# Mutating a helical minibinder against an archaeal MBL fold hydrolase

The target, an MBL fold hydrolase from Archaea (possibly a single domain of it): MVRWMRLTVINDNKANPPLLNDWGWSVLIETDKWVLLYDANTEPRVMEYNIKALNIDHGKIDAAFLSHYHADHYGGFRYIGEIKKGLVVYVPETDNTLGRWGLNPVVVSDPREILEDTITTGVMRGMGVNEHSLIIKLNGYGSVIVVGCSHPGIDNIVKRGYGLFGDVYLVVGGFHGPTRQQLDSVAKYSRYVCPAHCSGDEARHYVSTRYPGKYCDVRTGSILNLPITGLTQNSP

The starting binder, 71 residues long: MTREEQLRELEALQIAFEFAMLPLMETLQRIADANPGDPEIQELVRKAQRKITEVETAVTRLERAIERELQ

A model of the two together, with the target as the first chain:
């Protein structure tokens, strides 16, 4: 069982100098069982710089995950393909780009366990986009849900996670300019709510003022150690 | 313009669209929040937000149609 994890935000739309950043999303997820790279931002150069500046040992990465085929989520996989040839990337649909970059894309259409206590939601379609999300059972605390842009609806993704594993402990990622109704629904199901990337500043503000005990602030370089013992931690 | 060039242009447009349209979606939400007892304003805001989503969906469908035709 996964008992702890560390989420390191390699890139978010919010800057944290001296790290670089783009409009894009990438998170390294380290657990007591495995290490996974979730999305790879836009520019290979930004991925390379931040991986080095954050002292991430790419040799420990066991697998990767692509939430959906938008350039602000897959573009930096070009760099990853150079440094981790053959790395498995769990993807929501067939596309030749990652294979051409030296990676090993594995299409996952239905809900499926991909790592210990860790499933993909399977493909959920929204706004014409095929997207899947990562759900990790944190032993004794509930599910941790990592999302890309939530084209299927952040409320729908959280409800699927609740239906698969019960209580949602934390949700982090892009919520795609969410409505207040979506944010209220997410806050109802999840202990912690961490809007990032395409969620926008209004969503961050709403959660932080309406649900201050649930809000976690994330930006480029943020580190979340789960389970949370008090305060959101930033590094370097 | 080749189909590969068309896809690259649409990919760039998708990123630019999200960047440009997020503040608009946020402003519309703030207007709705400022007018909680006005059902006409609430409905107009919801309609505007839906139209923005419909445009994004249409561009995505165009991308997929071009991808299917790429040989």
């Amino acid at each position: 069982m996964v008992r702890w994890m560390r989420l390191t935000v390699i890139n978010d739309n919010k800057a944290n100098p001296p790290l670089l950043n783009d409009w894009g999303w990438s998170v390294l997820i380290e657990t007591d069982k495995w290490v996974l790279l979730y999305d790879a931002n836009t520019e290979p150069r930004v991925m390379e710089y931040n991986i080095k500046a954050l002292n991430i040992d790419h040799g420990k990465i066991d697998a990767a995950f692509l939430s959906h085929y938008h350039a602000d989520h897959y573009g930096g996989f070009r760099y990853i393909g150079e440094i981790k040839k053959g790395l498995v990337v769990y993807v929501p649909e067939t596309d030749n780009t990652l294979g051409r970059w030296g990676l090993n894309p594995v299409v996952v259409s239905d809900p499926r366990e991909i790592l210990e206590d860790t499933i993909t939601t399977g493909v959920m379609r929204g706004m014409g986009v095929n997207e899947h999300s990562l759900i990790i059972k944190l032993n004794g605390y509930g599910s941790v849900i990592v999302v890309g842009c939530s084209h299927p609806g952040i409320d729908n993704i959280v409800k699927r996670g609740y239906g698969l594993f019960g209580d949602v402990y934390l949700v982090v990622g892009g919520f795609h300019g969410p409505t207040r109704q979506q944010l209220d629904s997410v806050a109802k199901y999840s202990r912690y709510v961490c809007p990032a990337h395409c969620s926008g500043d209004e969503a961050r503000h709403y959660v932080s003022t309406r649900y201050p005990g649930k809000y976690c602030d994330v930006r480029t370089g943020s580190i979340l150690n789960l389970p949370i013992t008090g305060l959101t931690q930033n590094s370097p | 313009m080749t189909r590969e060039e068309q896809l690259r242009e649409l990919e760039a447009l998708q990123i630019a669209f999200e960047f440009a349209m997020l503040p608009l979606m946020e402003t519309l939400q703030r207007i709705a929040d400022a007018n909680p007892g006005d059902p006409e304003i609430q409905e107009l805001v919801r309609k505007a937000q839906r139209k923005i989503t419909e445009v994004e969906t249409a561009v995505t469908r165009l991308e997929r149609a071009i991808e299917r035709e790429l040989q």

The starting binder laid two helices across a site formed largely by target loops. On helix 1, Ile15, Glu18, Phe19 and Leu22 gathered around the target's Trp23, while Glu26, Gln29, Arg30 and Asp33 met a charged patch containing the target's Arg180, Asp201 and Glu202. Helix 2 ran along target residues Met127, Gly128 and Val129 and reached Glu93.

All structures here were computed, and every change in binding is a prediction, not a measurement. Each variant was made from, and compared with, the best design so far, called the reference.

## Glu26 to Asp

Mutating Glu26 to Asp was predicted to weaken binding. In the reference, this helix 1 glutamate lay against the target's Gly200 and Glu202 and hydrogen-bonded to the backbone of Asp201 and Glu202. The variant could not be placed reliably on the target. Aspartate keeps the charge but is one methylene shorter, so it may have fallen short of that backbone.

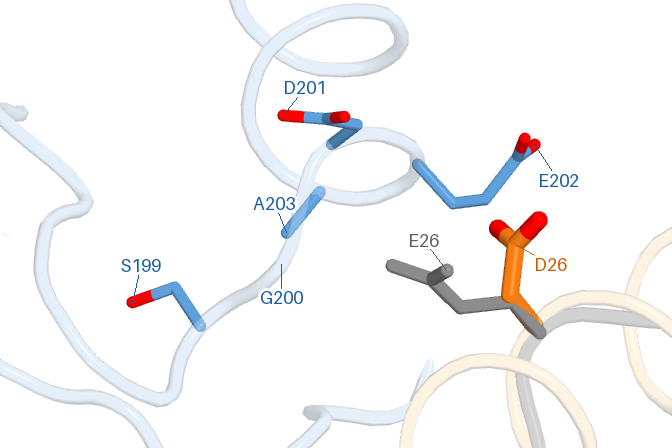
Glu26 to Asp, overlaid on the reference pose near target Gly200, Asp201 and Glu202, with the old side chain gray, the new one orange and target residues blue. Only one of the repeated predictions is pictured each time, with dashes for its possible hydrogen bonds; the text follows the consensus of the predictions, so the two can differ.

## Met25 to Gln and Glu26 to Tyr

Combining Met25 to Gln with Glu26 to Tyr was predicted to weaken binding greatly, and no dependable complex emerged. Met25 had only grazed the target's Gly177, whereas Glu26 had made backbone hydrogen bonds. Trading that carboxylate for a bulky ring seems the likelier cause, although the mutations were not separated.

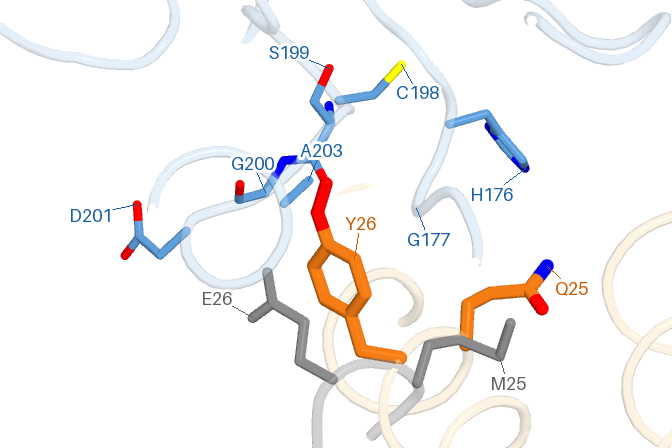
Met25 to Gln and Glu26 to Tyr, with target Gly177, Gly200 and Asp201.

## Asp33 to Glu

The Asp33 to Glu mutation was predicted to weaken binding. Asp33, late in helix 1, had formed a salt bridge with the target's Arg180 while lying near the like charge of its Glu202. The variant's position was uncertain, but a longer acid may have fitted less well between attraction and repulsion.

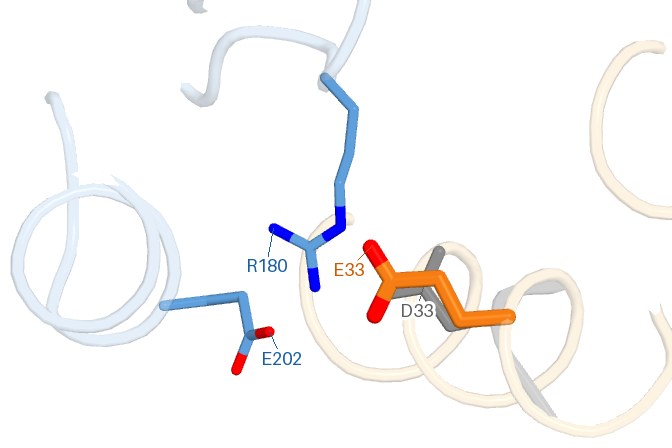
Asp33 to Glu, overlaid on the reference pose beside target Arg180 and Glu202.

## Phe19 to Met

Changing Phe19 to Met was predicted to strengthen binding, and this variant became the reference. Both side chains rested against the target's Trp23, but flexible methionine may have fitted the indole better than a rigid ring. Elsewhere, binder Glu18 gained a hydrogen bond to that tryptophan and lost contact with target His176. Binder Gln71 gained a hydrogen bond to target Asn96, and binder Arg64 no longer lay near the like charge of target Arg125.

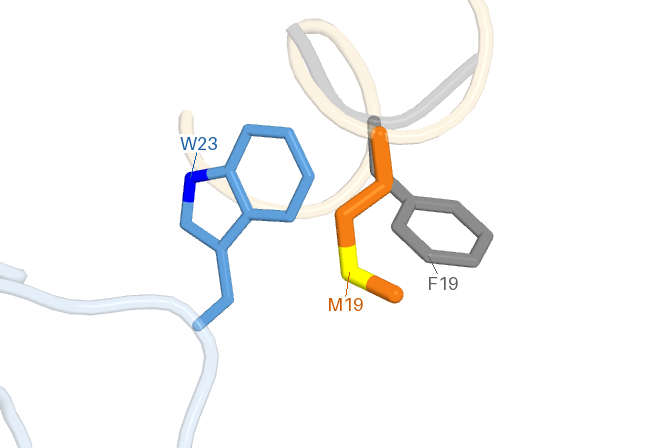
Phe19 to Met, beside target Trp23.

## Leu22 to Gln

Leu22 to Gln was predicted to leave binding essentially unchanged, so leucine stayed. It had touched the target's Trp23, Cys198, Ser199 and Gly200. Glutamine kept the tryptophan contact and hydrogen-bonded to the Cys198 backbone, which perhaps offset the lost packing.

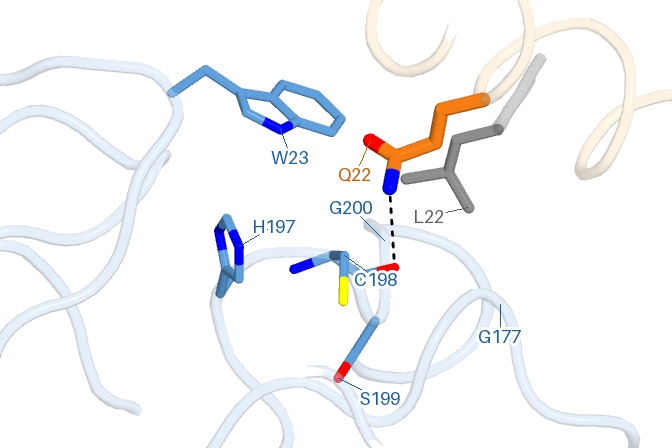
Leu22 to Gln, with target Trp23, Cys198, Ser199 and Gly200.

## Glu26 to Gln

Mutating Glu26 to Gln was predicted to weaken binding sharply. The glutamate had bonded to the backbone of the target's Asp201 and Glu202, but the variant had no trustworthy placement. Because glutamine is similar in size, the result suggests that charge mattered. Those target residues begin a helix, where exposed backbone NH groups often favor a carboxylate.

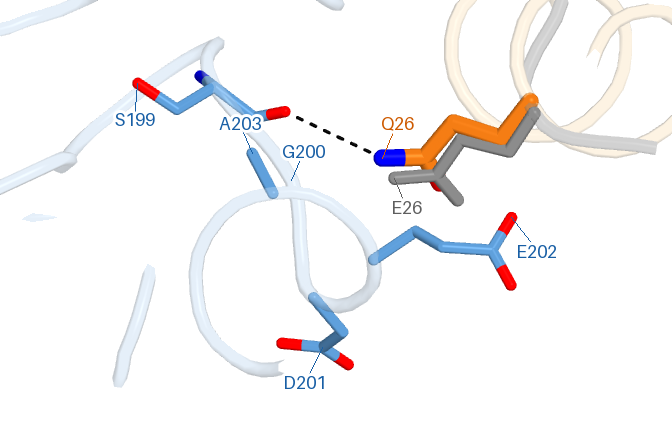
Glu26 to Gln, beside target Gly200, Asp201 and Glu202.

## Met25 to Lys and Gln71 to Arg

Together, Met25 to Lys and Gln71 to Arg were predicted to strengthen binding, and both were carried forward. Met25 had no lasting contact in the reference, and lysine only brushed the target's His176. At the binder's C terminus, arginine exchanged glutamine's hydrogen bonds to target Asn96 for one to the backbone of target Thr94, and lay against both residues. Binder Glu18 lost its hydrogen bond to target Trp23. Added positive charge may have suited a site rich in acids, but neither mutation can be credited alone.

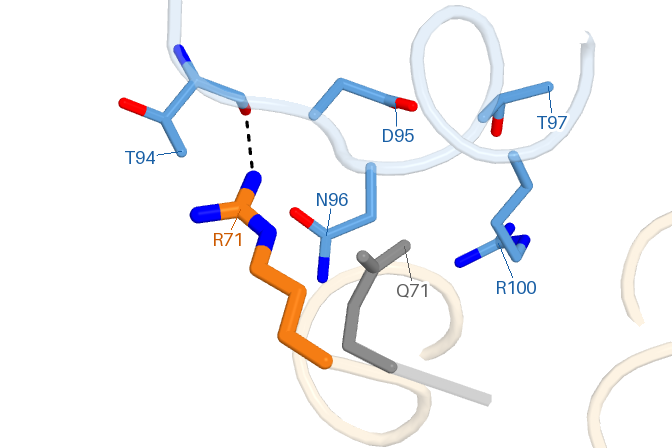
Gln71 to Arg, with target Thr94, Asp95 and Asn96.

## Ile15 to His

The Ile15 to His mutation was predicted to weaken binding greatly. Isoleucine had nestled against the target's Trp23, Ala71 and Asp72. The variant adopted a different pose, in which histidine had no consistent partner. A flat, polar ring was probably a poor replacement for a branched hydrocarbon in this space.

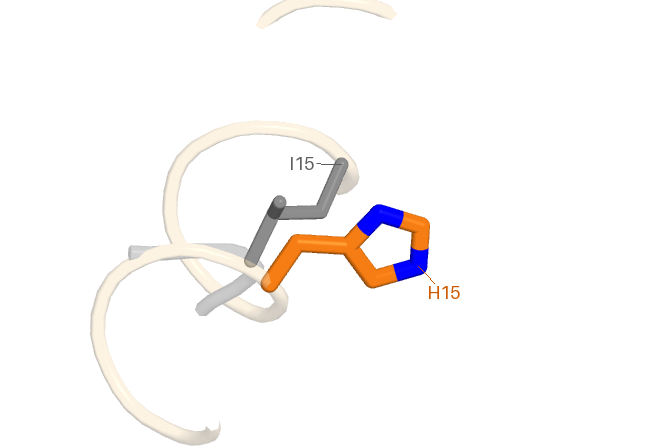
Ile15 to His, with the earlier binder overlaid on the variant's pose and no target residue near enough to draw.

## Met19 to Trp and Arg64 to Tyr

Pairing Met19 to Trp with Arg64 to Tyr was predicted to weaken binding severely, leaving the pose unresolved. Met19 had touched the target's Trp23, while Arg64, on helix 2, had lain against target Tyr69 and formed salt bridges with Glu93 and Asp95. Crowding at the first position, loss of charge at the second, or both could have been responsible.

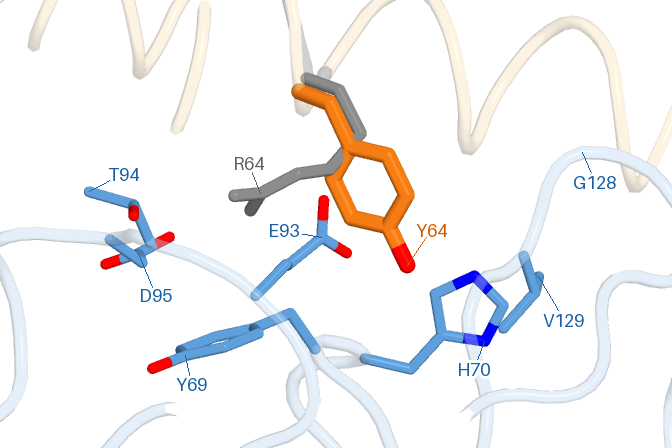
Arg64 to Tyr, overlaid on the reference pose near target Tyr69, Glu93 and Asp95.

## Met19 to Ser and Thr60 to Val

Met19 to Ser with Thr60 to Val was predicted to weaken binding greatly, and the model gave no reliable arrangement. Serine offers little of the nonpolar surface that methionine had presented to the target's Trp23. Thr60 had touched target Val129 and hydrogen-bonded to His70; valine has its shape but lacks its hydroxyl. Either loss may have contributed.

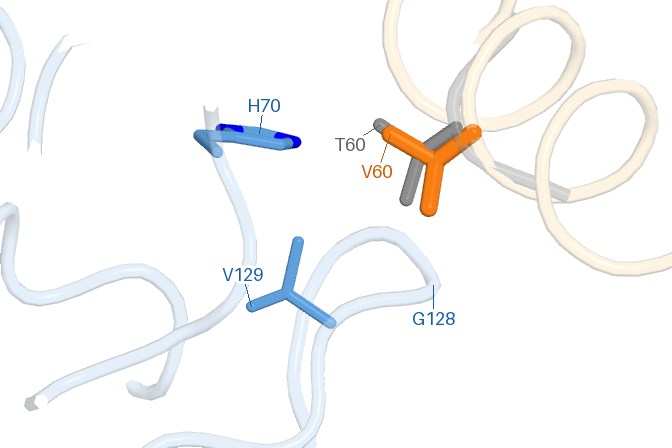
Thr60 to Val, overlaid on the reference pose near target His70, Gly128 and Val129.

## Glu11 to Ala and Pro23 to Ala

The mutations Glu11 to Ala and Pro23 to Ala were predicted to strengthen binding, giving a new reference. Glu11 had touched the target's Ala71 and hydrogen-bonded to its Tyr74, whereas alanine only skimmed Ala71. Binder position 23 made no stable contact before or after.

Elsewhere, binder Glu18 gained hydrogen bonds to target Trp23 and His70, and binder Lys25 to the backbone of target His176, while the binder's Ile15, Thr57 and Thr60 gave up some interactions. Proline disrupts helical hydrogen bonding, so its removal may have let helix 1 settle, but this mutation was not tested alone.

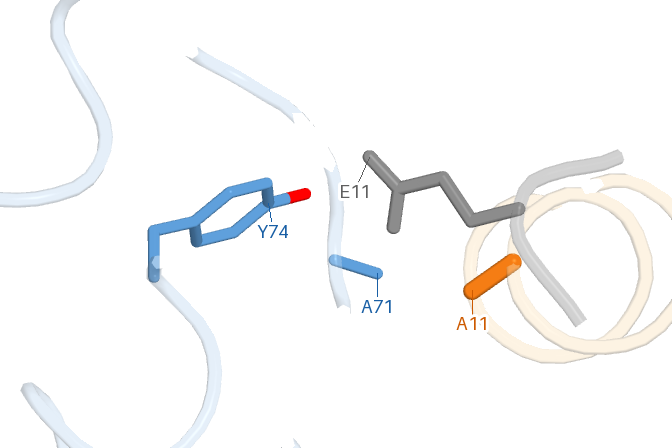
Glu11 to Ala, beside target Ala71 and Tyr74.

## Glu18 to Asp and Leu22 to Phe

Changing Glu18 to Asp and Leu22 to Phe was predicted to weaken binding sharply. Aspartate lost glutamate's hydrogen bonds to the target's Trp23 and His70 and scarcely reached the tryptophan. Phenylalanine kept leucine's contacts with target Trp23 and Gly200 but touched Ser199 instead of Cys198. Binder Lys25 also lost its bond to the target's His176 backbone. The shorter acid, the larger ring or both may have disturbed the seating of helix 1.

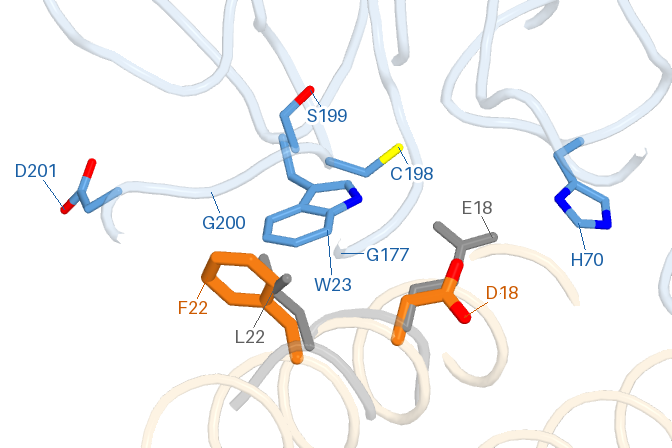
Glu18 to Asp and Leu22 to Phe, with target Trp23, His70 and Cys198 through Gly200.

## Gln29 to Glu

Gln29 to Glu was predicted to leave binding about the same and was not retained. Glutamine had rested against the target's Arg180. Glutamate kept that contact, touched target Thr179 and hydrogen-bonded to the Arg180 backbone, but formed no salt bridge. The cost of shedding water from a charged group may have cancelled these additions.

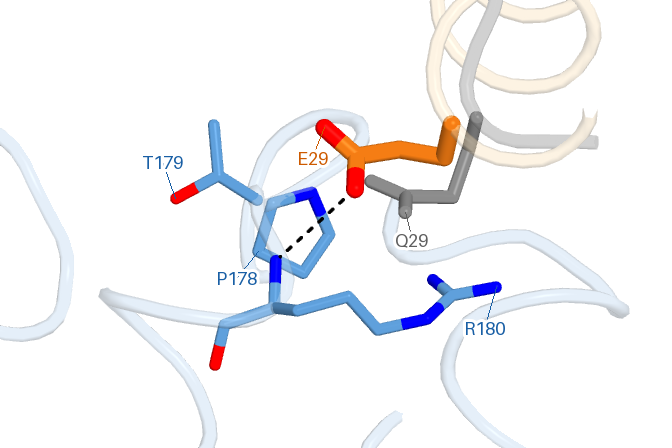
Gln29 to Glu, beside target Thr179 and Arg180.

## Glu26 to Gln and Arg61 to Gln

Combining Glu26 to Gln with Arg61 to Gln was predicted to weaken binding. This time Gln26 preserved glutamate's contacts, including the bonds to the backbone of target Asp201 and Glu202. Neither residue at binder position 61 engaged the target steadily, yet helix 2 lost interactions with target Met127 and Gly128. The result was consistent with a preference for charge at position 26, although the second mutation may have contributed.

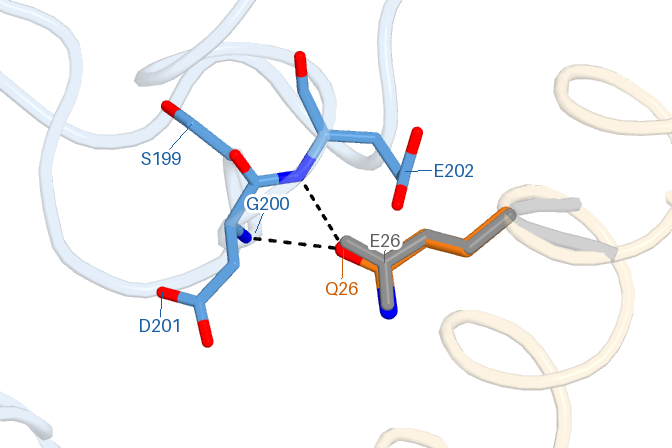
Glu26 to Gln, with target Ser199 through Glu202.

## Met19 to Tyr and Thr60 to Leu

Met19 to Tyr with Thr60 to Leu was predicted to weaken binding. Tyrosine, like methionine, lay against the target's Trp23. Thr60 had touched target Gly128 and hydrogen-bonded to the Met127 backbone, whereas leucine offered only packing, against Met127 and Val129. Binder Lys25 also lost its hydrogen bond to target His176. Both the return of a ring and the loss of a polar group are plausible causes.

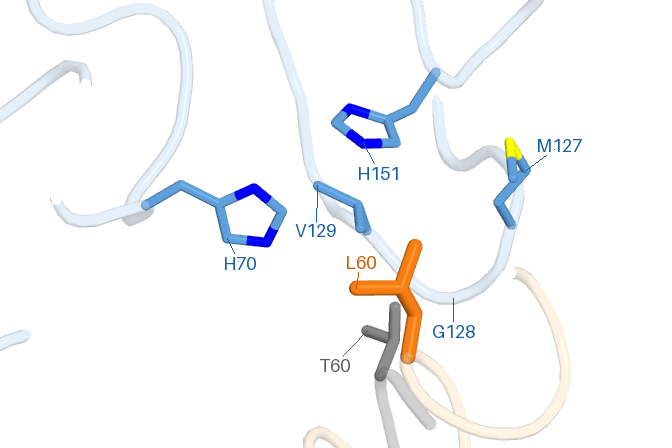
Thr60 to Leu, with target Met127, Gly128 and Val129.

## Ile15 to His and Glu18 to Arg

Together, Ile15 to His and Glu18 to Arg were predicted to weaken binding greatly, and the variant found no convincing position. Ile15 had touched the target's Trp23 and Asp72, and Glu18 had hydrogen-bonded to its Trp23 and His70. Arginine could in principle relieve glutamate's repulsion with target Asp72. However, His15 had already fared very poorly alone, so arginine's own effect remained unknown.

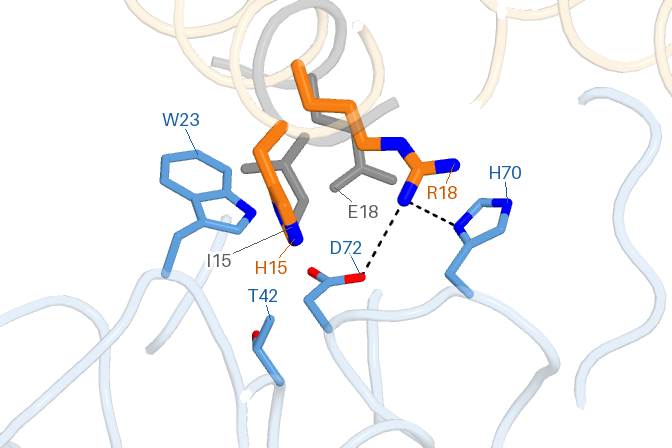
Ile15 to His and Glu18 to Arg, with target Trp23, His70 and Asp72.

## Thr60 to Asn

Mutating Thr60 to Asn was predicted to strengthen binding, and the variant became the reference. Asparagine kept the hydrogen bond to the target's Met127 backbone and leaned on Val129 instead of Gly128. Binder Arg64 regained its contact with target Tyr69 and its salt bridge with Asp95, although binder Arg61 approached the like charge of target Arg125 and binder Glu56 lost contact with Met127. The longer polar side chain may have let helix 2 sit more favorably while holding its backbone bond.

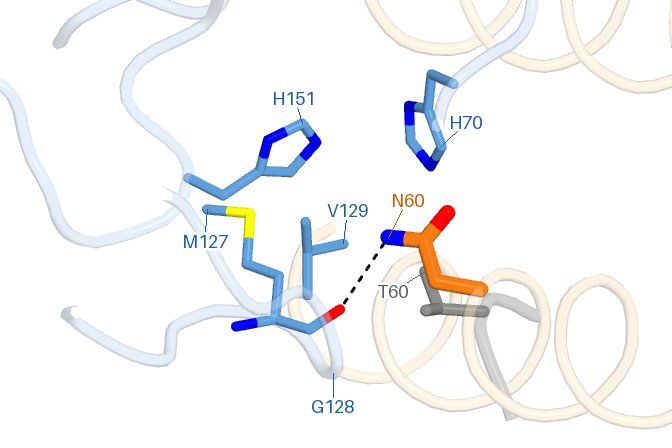
Thr60 to Asn, with target His70, Met127, Gly128 and Val129.

## Gln49 to Lys

Gln49 to Lys was predicted to make no appreciable difference to binding, so the reference stood. This helix 2 glutamine had only grazed the target's Thr179, and lysine made no persistent contact. Binder Arg30 stopped packing against target Glu202, but position 49 was probably too peripheral to matter much.

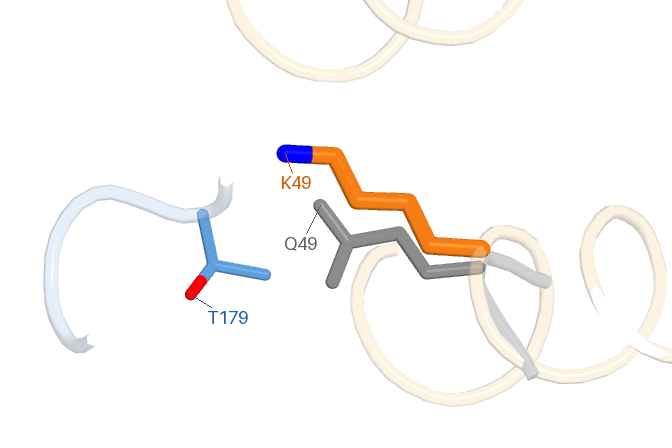
Gln49 to Lys, near target Thr179.

## The resulting design

The best design overall was the Thr60 to Asn variant: MTREEQLRELAALQIAFEMAMLALKETLQRIADANPGDPEIQELVRKAQRKITEVETAVNRLERAIERELR

It also carried Glu11 to Ala, Phe19 to Met, Pro23 to Ala, Met25 to Lys and Gln71 to Arg. Together, these mutations were predicted to strengthen binding greatly over the starting binder, and the interface was modelled with confidence.

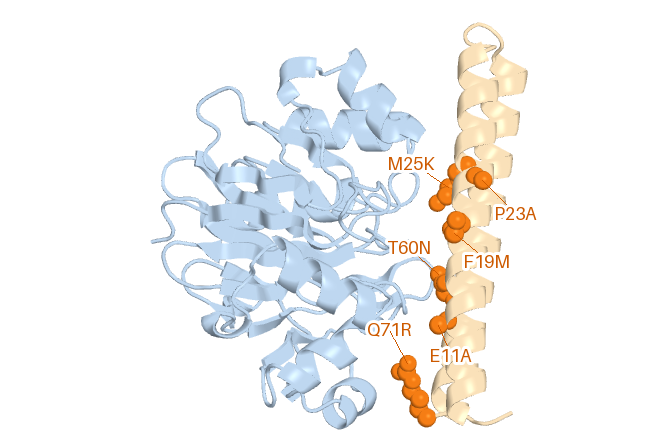
The whole final complex, with the target pale blue, the binder pale orange and side chains that differ from the start as orange spheres.

## What this target wants from a binder

Around the target's Trp23, the predictions favored nonaromatic, hydrophobic side chains on helix 1: Ile15, Met19 and Leu22, with glutamine tolerated at 22. They also favored full-length acids, with binder Glu26 reaching the backbone of target Asp201 and Glu202 and, on evidence from paired mutations, binder Glu18 reaching target Trp23 and His70. At binder position 33, facing target Arg180, the shorter aspartate was preferred.

On helix 2, the predictions favored asparagine at 60, bonded to the target's Met127 backbone, and the best design kept Arg64 opposite target Glu93 and Asp95. In the binder, Lys25 with Arg71, and Ala11 with Ala23, were favored as pairs, while the mutations at 29 and 49 made little difference.

The predictions argued against histidine at binder position 15 and against shortening or neutralizing Glu26. Less certainly, because the mutations came in pairs, they also disfavored tryptophan, tyrosine or serine at 19, a ring at 22 or 64, and a purely hydrophobic side chain at 60.